Mutating a nanobody against a YbaK/prolyl-tRNA synthetase associated region

The target is a YbaK/prolyl-tRNA synthetase associated region from Actinomycetes: MSVSEVPRLAAEDAAARGLAIEFVAREGSGPPVDGRVGGVRVAKTVVVQRGEEFVFVITDLAARFSWPKLRAVLGVNRVSLPTADEVLAATGYERGSISPIGAHTPWPVVLDAGLRGERIAVGSGSHGWAIVVEADALAKAYGATIADVVPD

The starting nanobody, numbered sequentially along its chain: EVQLLESGGGLVQPGGSLRLSCAASGRTESVRIMGWFRQAPGKGREFVATITWVLGLTYYGDSVKGRFTISRDNSKNTAYLQMNSLRAEDTAVYYCAAADYVLVGPLDEDRVHYWGQGTQVTVSS

This is the structural model for those sequences.
């Protein structure tokens, strides 16, 4: 696989939505040394499941999300973590490369309020690439719910 | 180590058309995106258009959308700007720009890695 090629699905989805993004090459598959890629903060995307629906939850890399806050935001009593195979089937993306950008299905997006106003690095669908994007622009492009979903 | 050479500028009447070319030479494997800026007298440089080199995804500034078309020919390392329905306010020096990273969206002037020397476009009745 050539790491010199940017992920087509992510590039095409962003273009279709009018979402400005930049691709940044990654040199390894491990976590960023100082929590940054391309000079910006890294956000992580966790896929959760409410019934048969999947949801992208985006938080700062260092944060854990709060299950009670997430259930309240999603309006449900139960939220679960799908298996790696279920995530791959639902999104087309492997763990470590997940984001809503270019995913198979436009599942709902929750963006942690702590990312508002930030430039962040997110997954691209390829382990060789990260995407730098304005968090507010990503939220607008995907109709994200912006809410506080991290512990106090 | 990448040189960009514009051509195709000139004098044209309002409503007319011109096609600009920008040929890249040198270490062209470094070029991942190409685009155009323009600078009217007494103004700063204005973003016009970009094209991603491999995928051909395009993005246009609001003032030219619908009238200008950017394209590229990978085999000739050349980008083109087809300018239709030209107006007096399109009068400017047009600069080819290139960068060694990939973006979808407007290219920031401060992050351009390679500039051409510019070609004059004058729209005058």
């Amino acid at each position: 696989m050539s790491v010199s090629e940017v992920p087509r699905l992510a590039a095409e989805d962003a273009a279709a939505r009018g979402l400005a993004i930049e691709f940044v090459a990654r040199e390894g598959s491990g976590p960023p040394v100082d929590g940054r890629v391309g000079g910006v903060r890294v956000a992580k995307t966790v896929v959760v499941q409410r019934g048969e629906e999947f949801v992208f939850v985006i938080t700062d890399l260092a944060a854990r999300f709060s299950w009670p806050k997430l259930r309240a935001v999603l309006g449900v009593n139960r939220v679960s973590l799908p298996t790696a195979d279920e995530v791959l089937a639902a999104t087309g993306y492997e763990r470590g490369s997940i984001s809503p950008i270019g995913a198979h299905t436009p599942w709902p997006v929750v963006l942690d309020a702590g990312l508002r106003g930030e430039r962040i690095a997110v997954g691209s669908g390829s382990h060789g690439w990260a995407i730098v994007v304005e968090a507010d622009a990503l939220a607008k492009a995907y109709g994200a719910t912006i809410a506080d979903v991290v512990p106090d | 180590e990448v040189q960009l050479l514009e051509s195709g500028g000139g004098l044209v009447q309002p409503g007319g058309s011109l096609r600009l070319s920008c040929a890249a030479s040198g270490r062209t494997e470094s070029v991942r995106i190409m685009g155009w800026f323009r600078q009217a007298p007494g103004k700063g440089r204005e973003f016009v258009a970009t094209i991603t080199w491999v995928l051909g995804l395009t993005y246009y500034g609001d003032s030219v959308k619908g009238r200008f078309t950017i394209s590229r020919d990978n085999s000739k390392n050349t980008a083109y700007l087809q300018m239709n329905s030209l107006r007096a306010e399109d009068t400017a020096v047009y600069y080819c720009a290139a960068a060694d990273y990939v973006l979808v969206g407007p290219l920031d002037e401060d992050r351009v890695h390679y500039w051409g020397q510019g070609t004059q476009v004058t729209v005058s009745s």

All structures and binding changes here came from a structure prediction model and its interface score, not from lab measurements.

Trial 1 introduced p.Tyr101Glu + p.Leu103Phe, and predicted binding was greatly reduced. Both original residues, in the binder's CDR3 loop, had rested against target Glu22. The variant had no reliable pose, so its contacts were unknown. A glutamate beside Glu22 could have been repelled, though the bulkier phenylalanine may have mattered too. The starting design stayed.

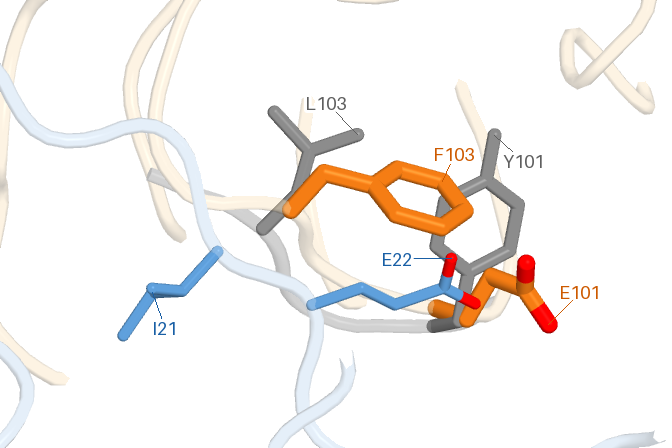
Binder p.Tyr101Glu + p.Leu103Phe overlaid on the earlier pose near target Ile21 and Glu22, with old side chains gray, new ones orange and target residues blue. Dashes in these pictures mark polar contacts in a single prediction; the description keeps to bonds found in a majority of the models.

In trial 2, p.Leu57Lys was far inferior by the score and was dropped. The CDR2 leucine had lain against Ala11, Glu12 and Ala15 on a target helix, and with lysine the model could not place the binder confidently. Although lysine might have paired with Glu12, the two alanines probably made this a poor site for a long, charged side chain.

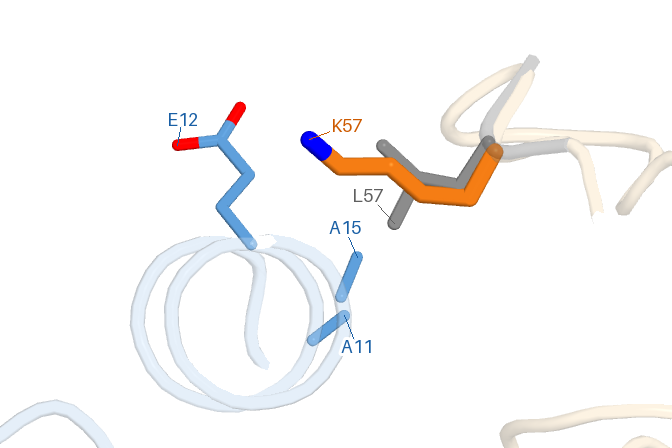
Binder p.Leu57Lys overlaid on the earlier pose, with target Ala11, Glu12 and Ala15.

Trial 3 tested p.Val104Ile + p.Gly105Met, which sharply reduced predicted binding. Binder Val104 had nestled among target Ala11, Ala14, Ala15 and Ile21, forming a backbone-to-backbone hydrogen bond with Ile21, while Gly105 only grazed target Ala20. No dependable pose emerged. The extra bulk may have crowded a snug site, or the loop may have needed glycine's flexibility. Neither mutation was kept.

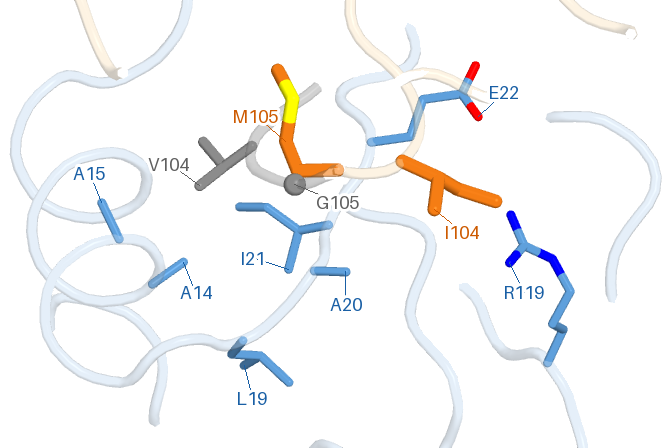
Binder p.Val104Ile + p.Gly105Met overlaid on the earlier pose, with target residues including Ala14, Ala15, Ala20 and Ile21.

Trial 4 combined p.Val54Ser + p.Leu55Ile + p.Val102Tyr + p.Arg111Pro. The set was far inferior by the score and was discarded. In CDR2, Val54 had touched target Glu5 and Leu55 target Arg8. In CDR3, Val102 had contacted target Val6 and Phe23, and Arg111 had formed a salt bridge with target Glu22. Proline cannot make that bridge and constrains the backbone, but with an uncertain pose and several mutations, the cause stayed open.

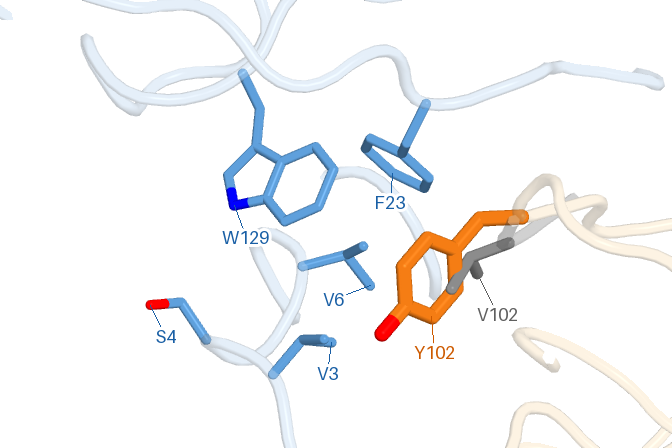
Binder p.Val102Tyr, with target residues including Val6, Phe23 and Trp129.

With p.Arg32Ser + p.Val102Ala + p.Val104Ala + p.Pro106Asp in trial 5, predicted binding was strongly reduced, and the starting design stood. Binder Arg32, in CDR1, had only brushed target Ser4, as Pro106 had target Ala20. The two valines, however, had supplied much of CDR3's nonpolar contact. Trimming both plausibly left too little to hold the loop down, though the pose was too uncertain to confirm this.

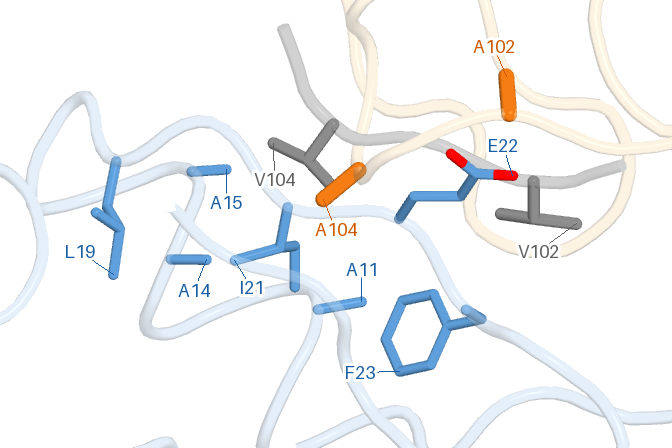
Binder p.Val102Ala + p.Val104Ala overlaid on the earlier pose, with target residues including Ala11, Ala14, Ile21 and Phe23.

Trial 6, p.Arg32His + p.Leu55Tyr + p.Leu57Phe + p.Arg111Leu, was much inferior by the score and was not carried forward. It put aromatic rings where two binder leucines had met the target helix, and removed the charge that paired with target Glu22. Either crowding or the missing salt bridge could explain why no trustworthy pose was found.

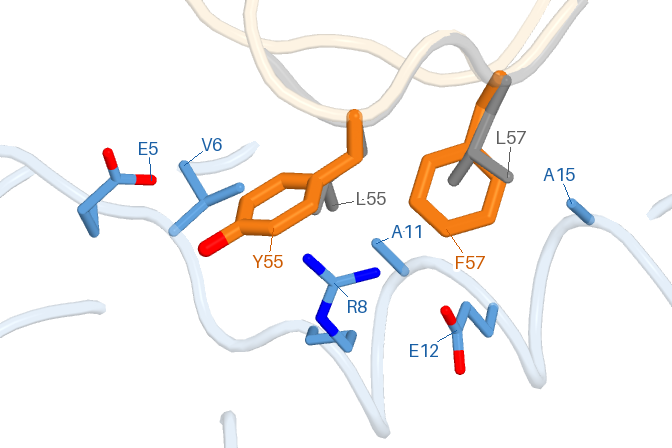
Binder p.Leu55Tyr + p.Leu57Phe overlaid on the earlier pose, with target residues including Arg8, Ala11, Glu12 and Ala15.

Trial 7 made p.Val102Tyr alone, and predicted binding was improved. Like valine, tyrosine contacted target Val6 and Phe23 and formed a backbone-to-backbone hydrogen bond with Phe23, but it also reached target Trp129. The ring seemed to cover more of this hydrophobic, aromatic patch, which suggested that trial 4's trouble involved its other mutations. This became the best design so far.

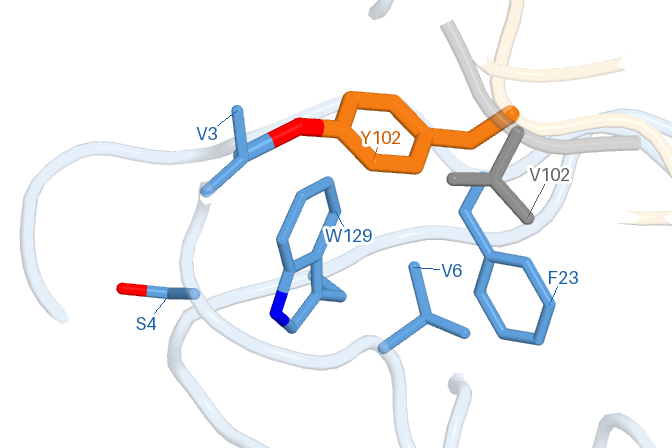
Binder p.Val102Tyr beside target Val3, Ser4, Val6, Phe23 and Trp129.

In trial 8, p.Leu57Tyr + p.Tyr102Trp reduced predicted binding steeply, so the binder kept Leu57 and Tyr102. Both mutations enlarged a side chain, one facing the target helix and the other the patch around target Phe23 and Trp129. Either might have been too big, and the unreliable pose could not distinguish them.

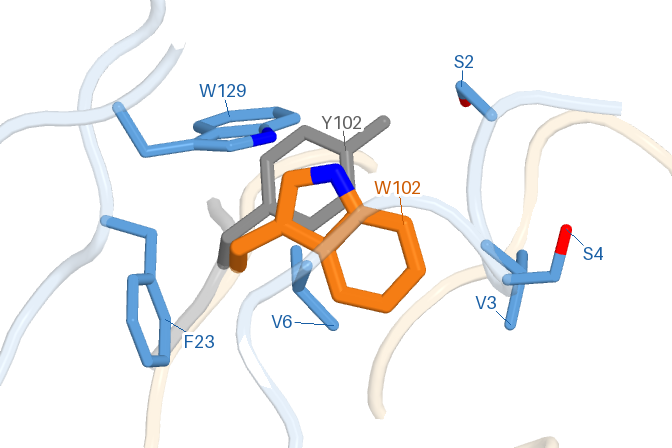
Binder p.Tyr102Trp, with target residues including Val6, Phe23 and Trp129.

The pair in trial 9, p.Leu55Ala + p.Leu57Arg, was far inferior by the score and was set aside. Alanine offered less surface to target Arg8 than leucine had, while arginine brought a long, charged side chain to the helix alanines. As with lysine at binder position 57, no convincing pose resulted, despite the possible attraction to target Glu12.

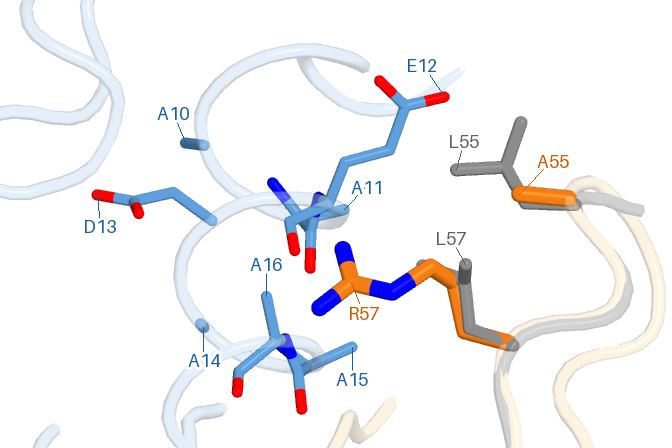
Binder p.Leu55Ala + p.Leu57Arg overlaid on the earlier pose, with target Ala10 through Ala16.

Trial 10 paired p.Arg32Ser + p.Leu57Phe. Predicted binding was heavily reduced, and both were dropped. The variant's placement was uncertain, but binder Arg32 had lacked any steady target contact beforehand. That made phenylalanine the likelier cause, perhaps because its rigid ring could not lie against target Ala11, Glu12 and Ala15 as leucine did.

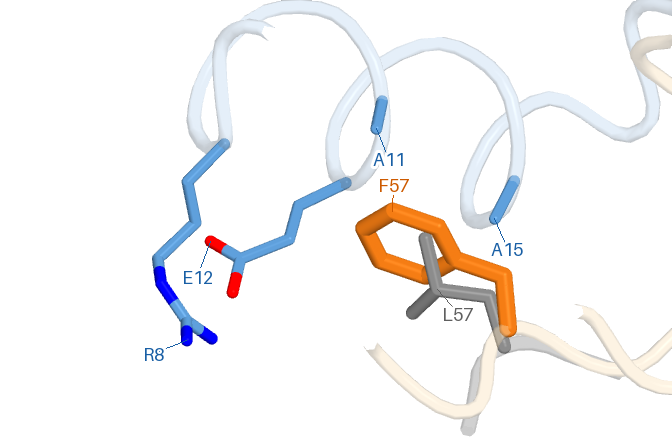
Binder p.Leu57Phe overlaid on the earlier pose, with target Arg8, Ala11, Glu12 and Ala15.

Trial 11 brought p.Tyr59Phe + p.Tyr101Arg, which was superior by the score and became the best design so far. Binder Tyr101 had by then been only skimming target Glu22, whereas arginine lay against it and formed a salt bridge. In CDR2, Tyr59 had contacted target Gly18, and phenylalanine, lacking the hydroxyl, settled on target Ala15. Binder Val104 also gained contact with target Phe23. The charge pairing was an appealing explanation, but neither mutation was tested alone.

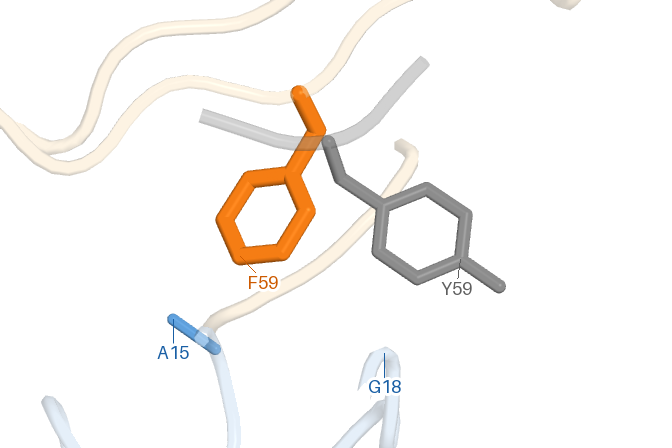
Binder p.Tyr59Phe, with target Ala15 and Gly18.

In trial 12, p.Arg32Lys + p.Leu57Val improved predicted binding, and both were carried forward. Neither residue at binder position 32 held steady contact with the target. Valine at 57 kept target Ala11 and Glu12 but gave up Ala15, as did binder Phe59. Meanwhile, binder Leu55 gained contact with target Val6 and a hydrogen bond involving the backbone with target Arg8, and binder Pro106 met target Gly18. The shorter side chain may have let its neighbors settle closer, though the lysine could have contributed indirectly.

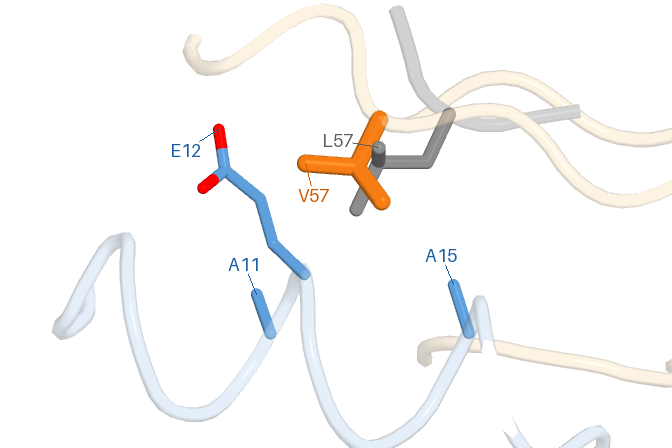
Binder p.Leu57Val, with target Ala11, Glu12 and Ala15.

Trial 13, p.Leu55Val + p.Leu103Val, was far inferior by the score, and both leucines stayed. Binder Val55 retained the contact and hydrogen bond with target Arg8 but lost Val6, and Val103 still touched target Glu22. Elsewhere, binder Val104 lost target Phe23, and Pro106 lost target Gly18 and Ala20. Shortening the two side chains appeared to loosen the fit beyond the mutated sites.

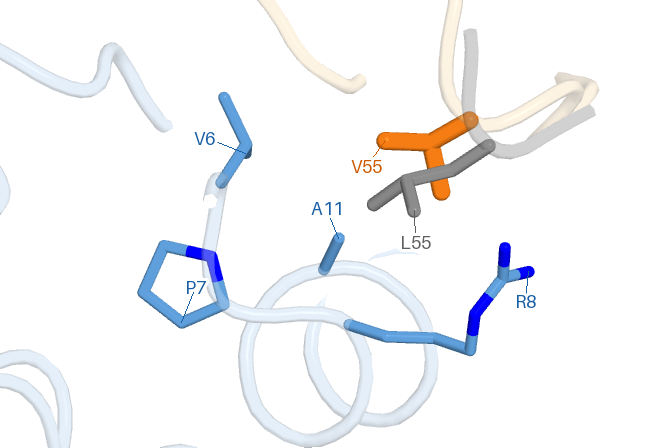
Binder p.Leu55Val, with target Val6, Pro7, Arg8 and Ala11.

Trial 14 tried p.Val57Thr + p.Pro106Val, and predicted binding was greatly reduced. Threonine, valine's size but more polar, only grazed target Ala11 and Ala15. Valine at 106 just brushed target Ala20, where proline had rested on both Gly18 and Ala20. Binder Val54 moved from target Glu5 to Val3, which Tyr102 also reached, apparently without compensating. Polarity at the helix or the loss of proline's rigidity may have been responsible, and the pair was rejected.

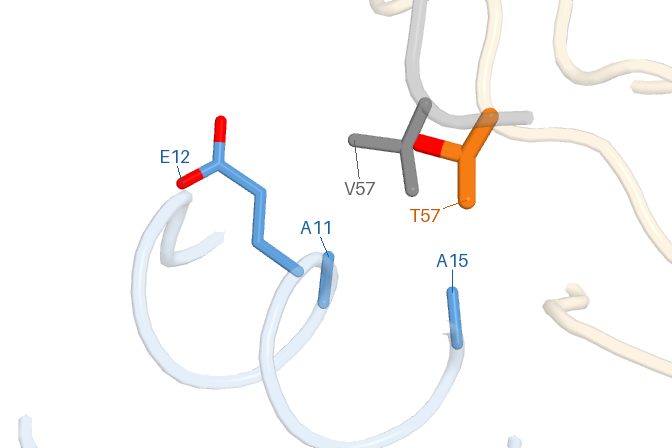
Binder p.Val57Thr, with target Ala11, Glu12 and Ala15.

Trial 15 combined p.Ile33Thr + p.Thr52Leu + p.Val54Ser + p.Leu55Ile and was superior by the score, becoming the best design so far. Binder Ile55 kept leucine's interactions with target Val6 and Arg8 and added Glu5, which position 54 gave up as serine merely skimmed Val6. Leu52 lightly touched target Val6, Ala11 and Phe23, where threonine had made no steady contact. Position 33 stayed off the interface, and binder Phe59 regained target Ala15. Fuller nonpolar packing may explain the gain, but no mutation could be credited alone. Of trial 4's mutations, only p.Arg111Pro had not now appeared in an improved design, making it the main suspect there.

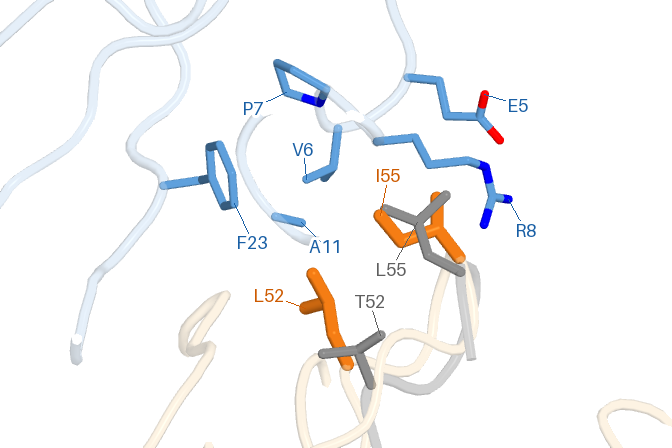
Binder p.Thr52Leu + p.Leu55Ile, with target residues including Glu5, Val6, Arg8 and Phe23.

In trial 16, p.Leu52Pro + p.Leu103Gly reduced predicted binding and was not kept. Proline lost Leu52's light contacts, and glycine only brushed target Ile21 and Glu22, where leucine had rested on Glu22. Binder Arg101 gained contact with target Val24 and a hydrogen bond to the backbone of target Gly38, but came close to the like-charged target Arg119. Binder Ile55 lost its hydrogen bond with target Arg8, and Val104 lost target Phe23. Together, the mutations seemed to unsettle both loops.

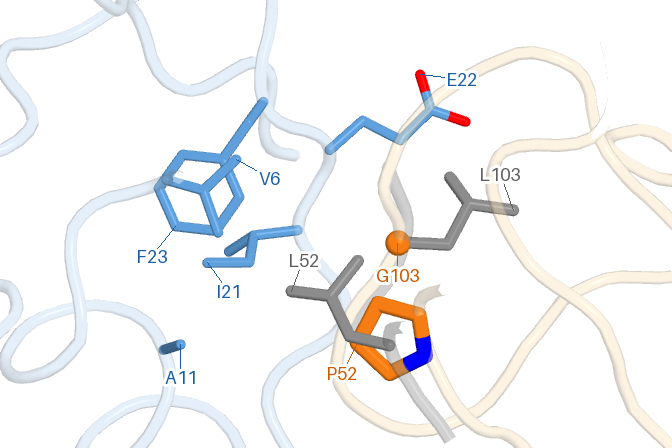
Binder p.Leu52Pro + p.Leu103Gly, with target Val6, Ala11, Ile21, Glu22 and Phe23.

The overall best design came from trial 15. It was far superior to the start by the score, had a confidently predicted interface, and carried p.Arg32Lys + p.Ile33Thr + p.Thr52Leu + p.Val54Ser + p.Leu55Ile + p.Leu57Val + p.Tyr59Phe + p.Tyr101Arg + p.Val102Tyr.

Its sequence: EVQLLESGGGLVQPGGSLRLSCAASGRTESVKTMGWFRQAPGKGREFVATILWSIGVTFYGDSVKGRFTISRDNSKNTAYLQMNSLRAEDTAVYYCAAADRYLVGPLDEDRVHYWGQGTQVTVSS

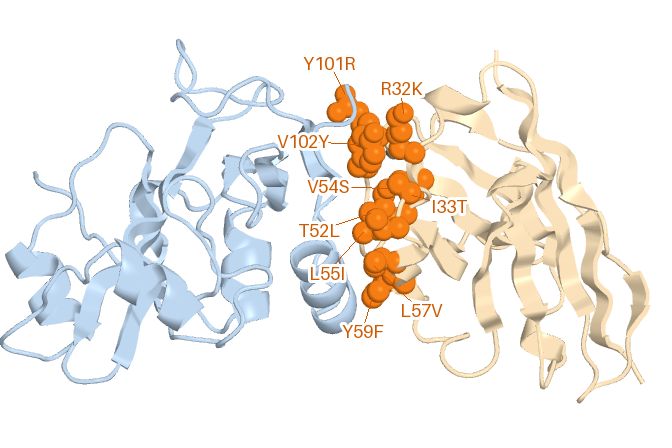
The whole final complex, with the target pale blue, the binder pale orange and side chains that differ from the start as orange spheres.

In CDR3, the predictions favored backbone hydrogen bonds from binder positions 102 and 104 to target Phe23 and Ile21. Tyrosine at 102, the only improvement tested alone, spanned target Val6, Phe23 and Trp129, while a compact valine at 104 fitted between the helix alanines and Ile21. Arginines at binder 101 and 111 paired with target Glu22, although Arg111 also lay near the like-charged target Arg119. Binder Leu103 rested on Glu22, and Pro106 on target Gly18 and Ala20.

In CDR2, the predictions favored nonpolar side chains: isoleucine at 55 against target Glu5, Val6 and Arg8, valine at 57 against Ala11 and Glu12, and phenylalanine at 59 against Ala15 and Gly18. They disfavored charged, aromatic or polar residues at binder position 57, smaller side chains at 55 and 103, resizing 104, an acid at 101, and replacing Pro106 or Arg111. Apart from lysine at 57, those warnings came from combined mutations and remained tentative.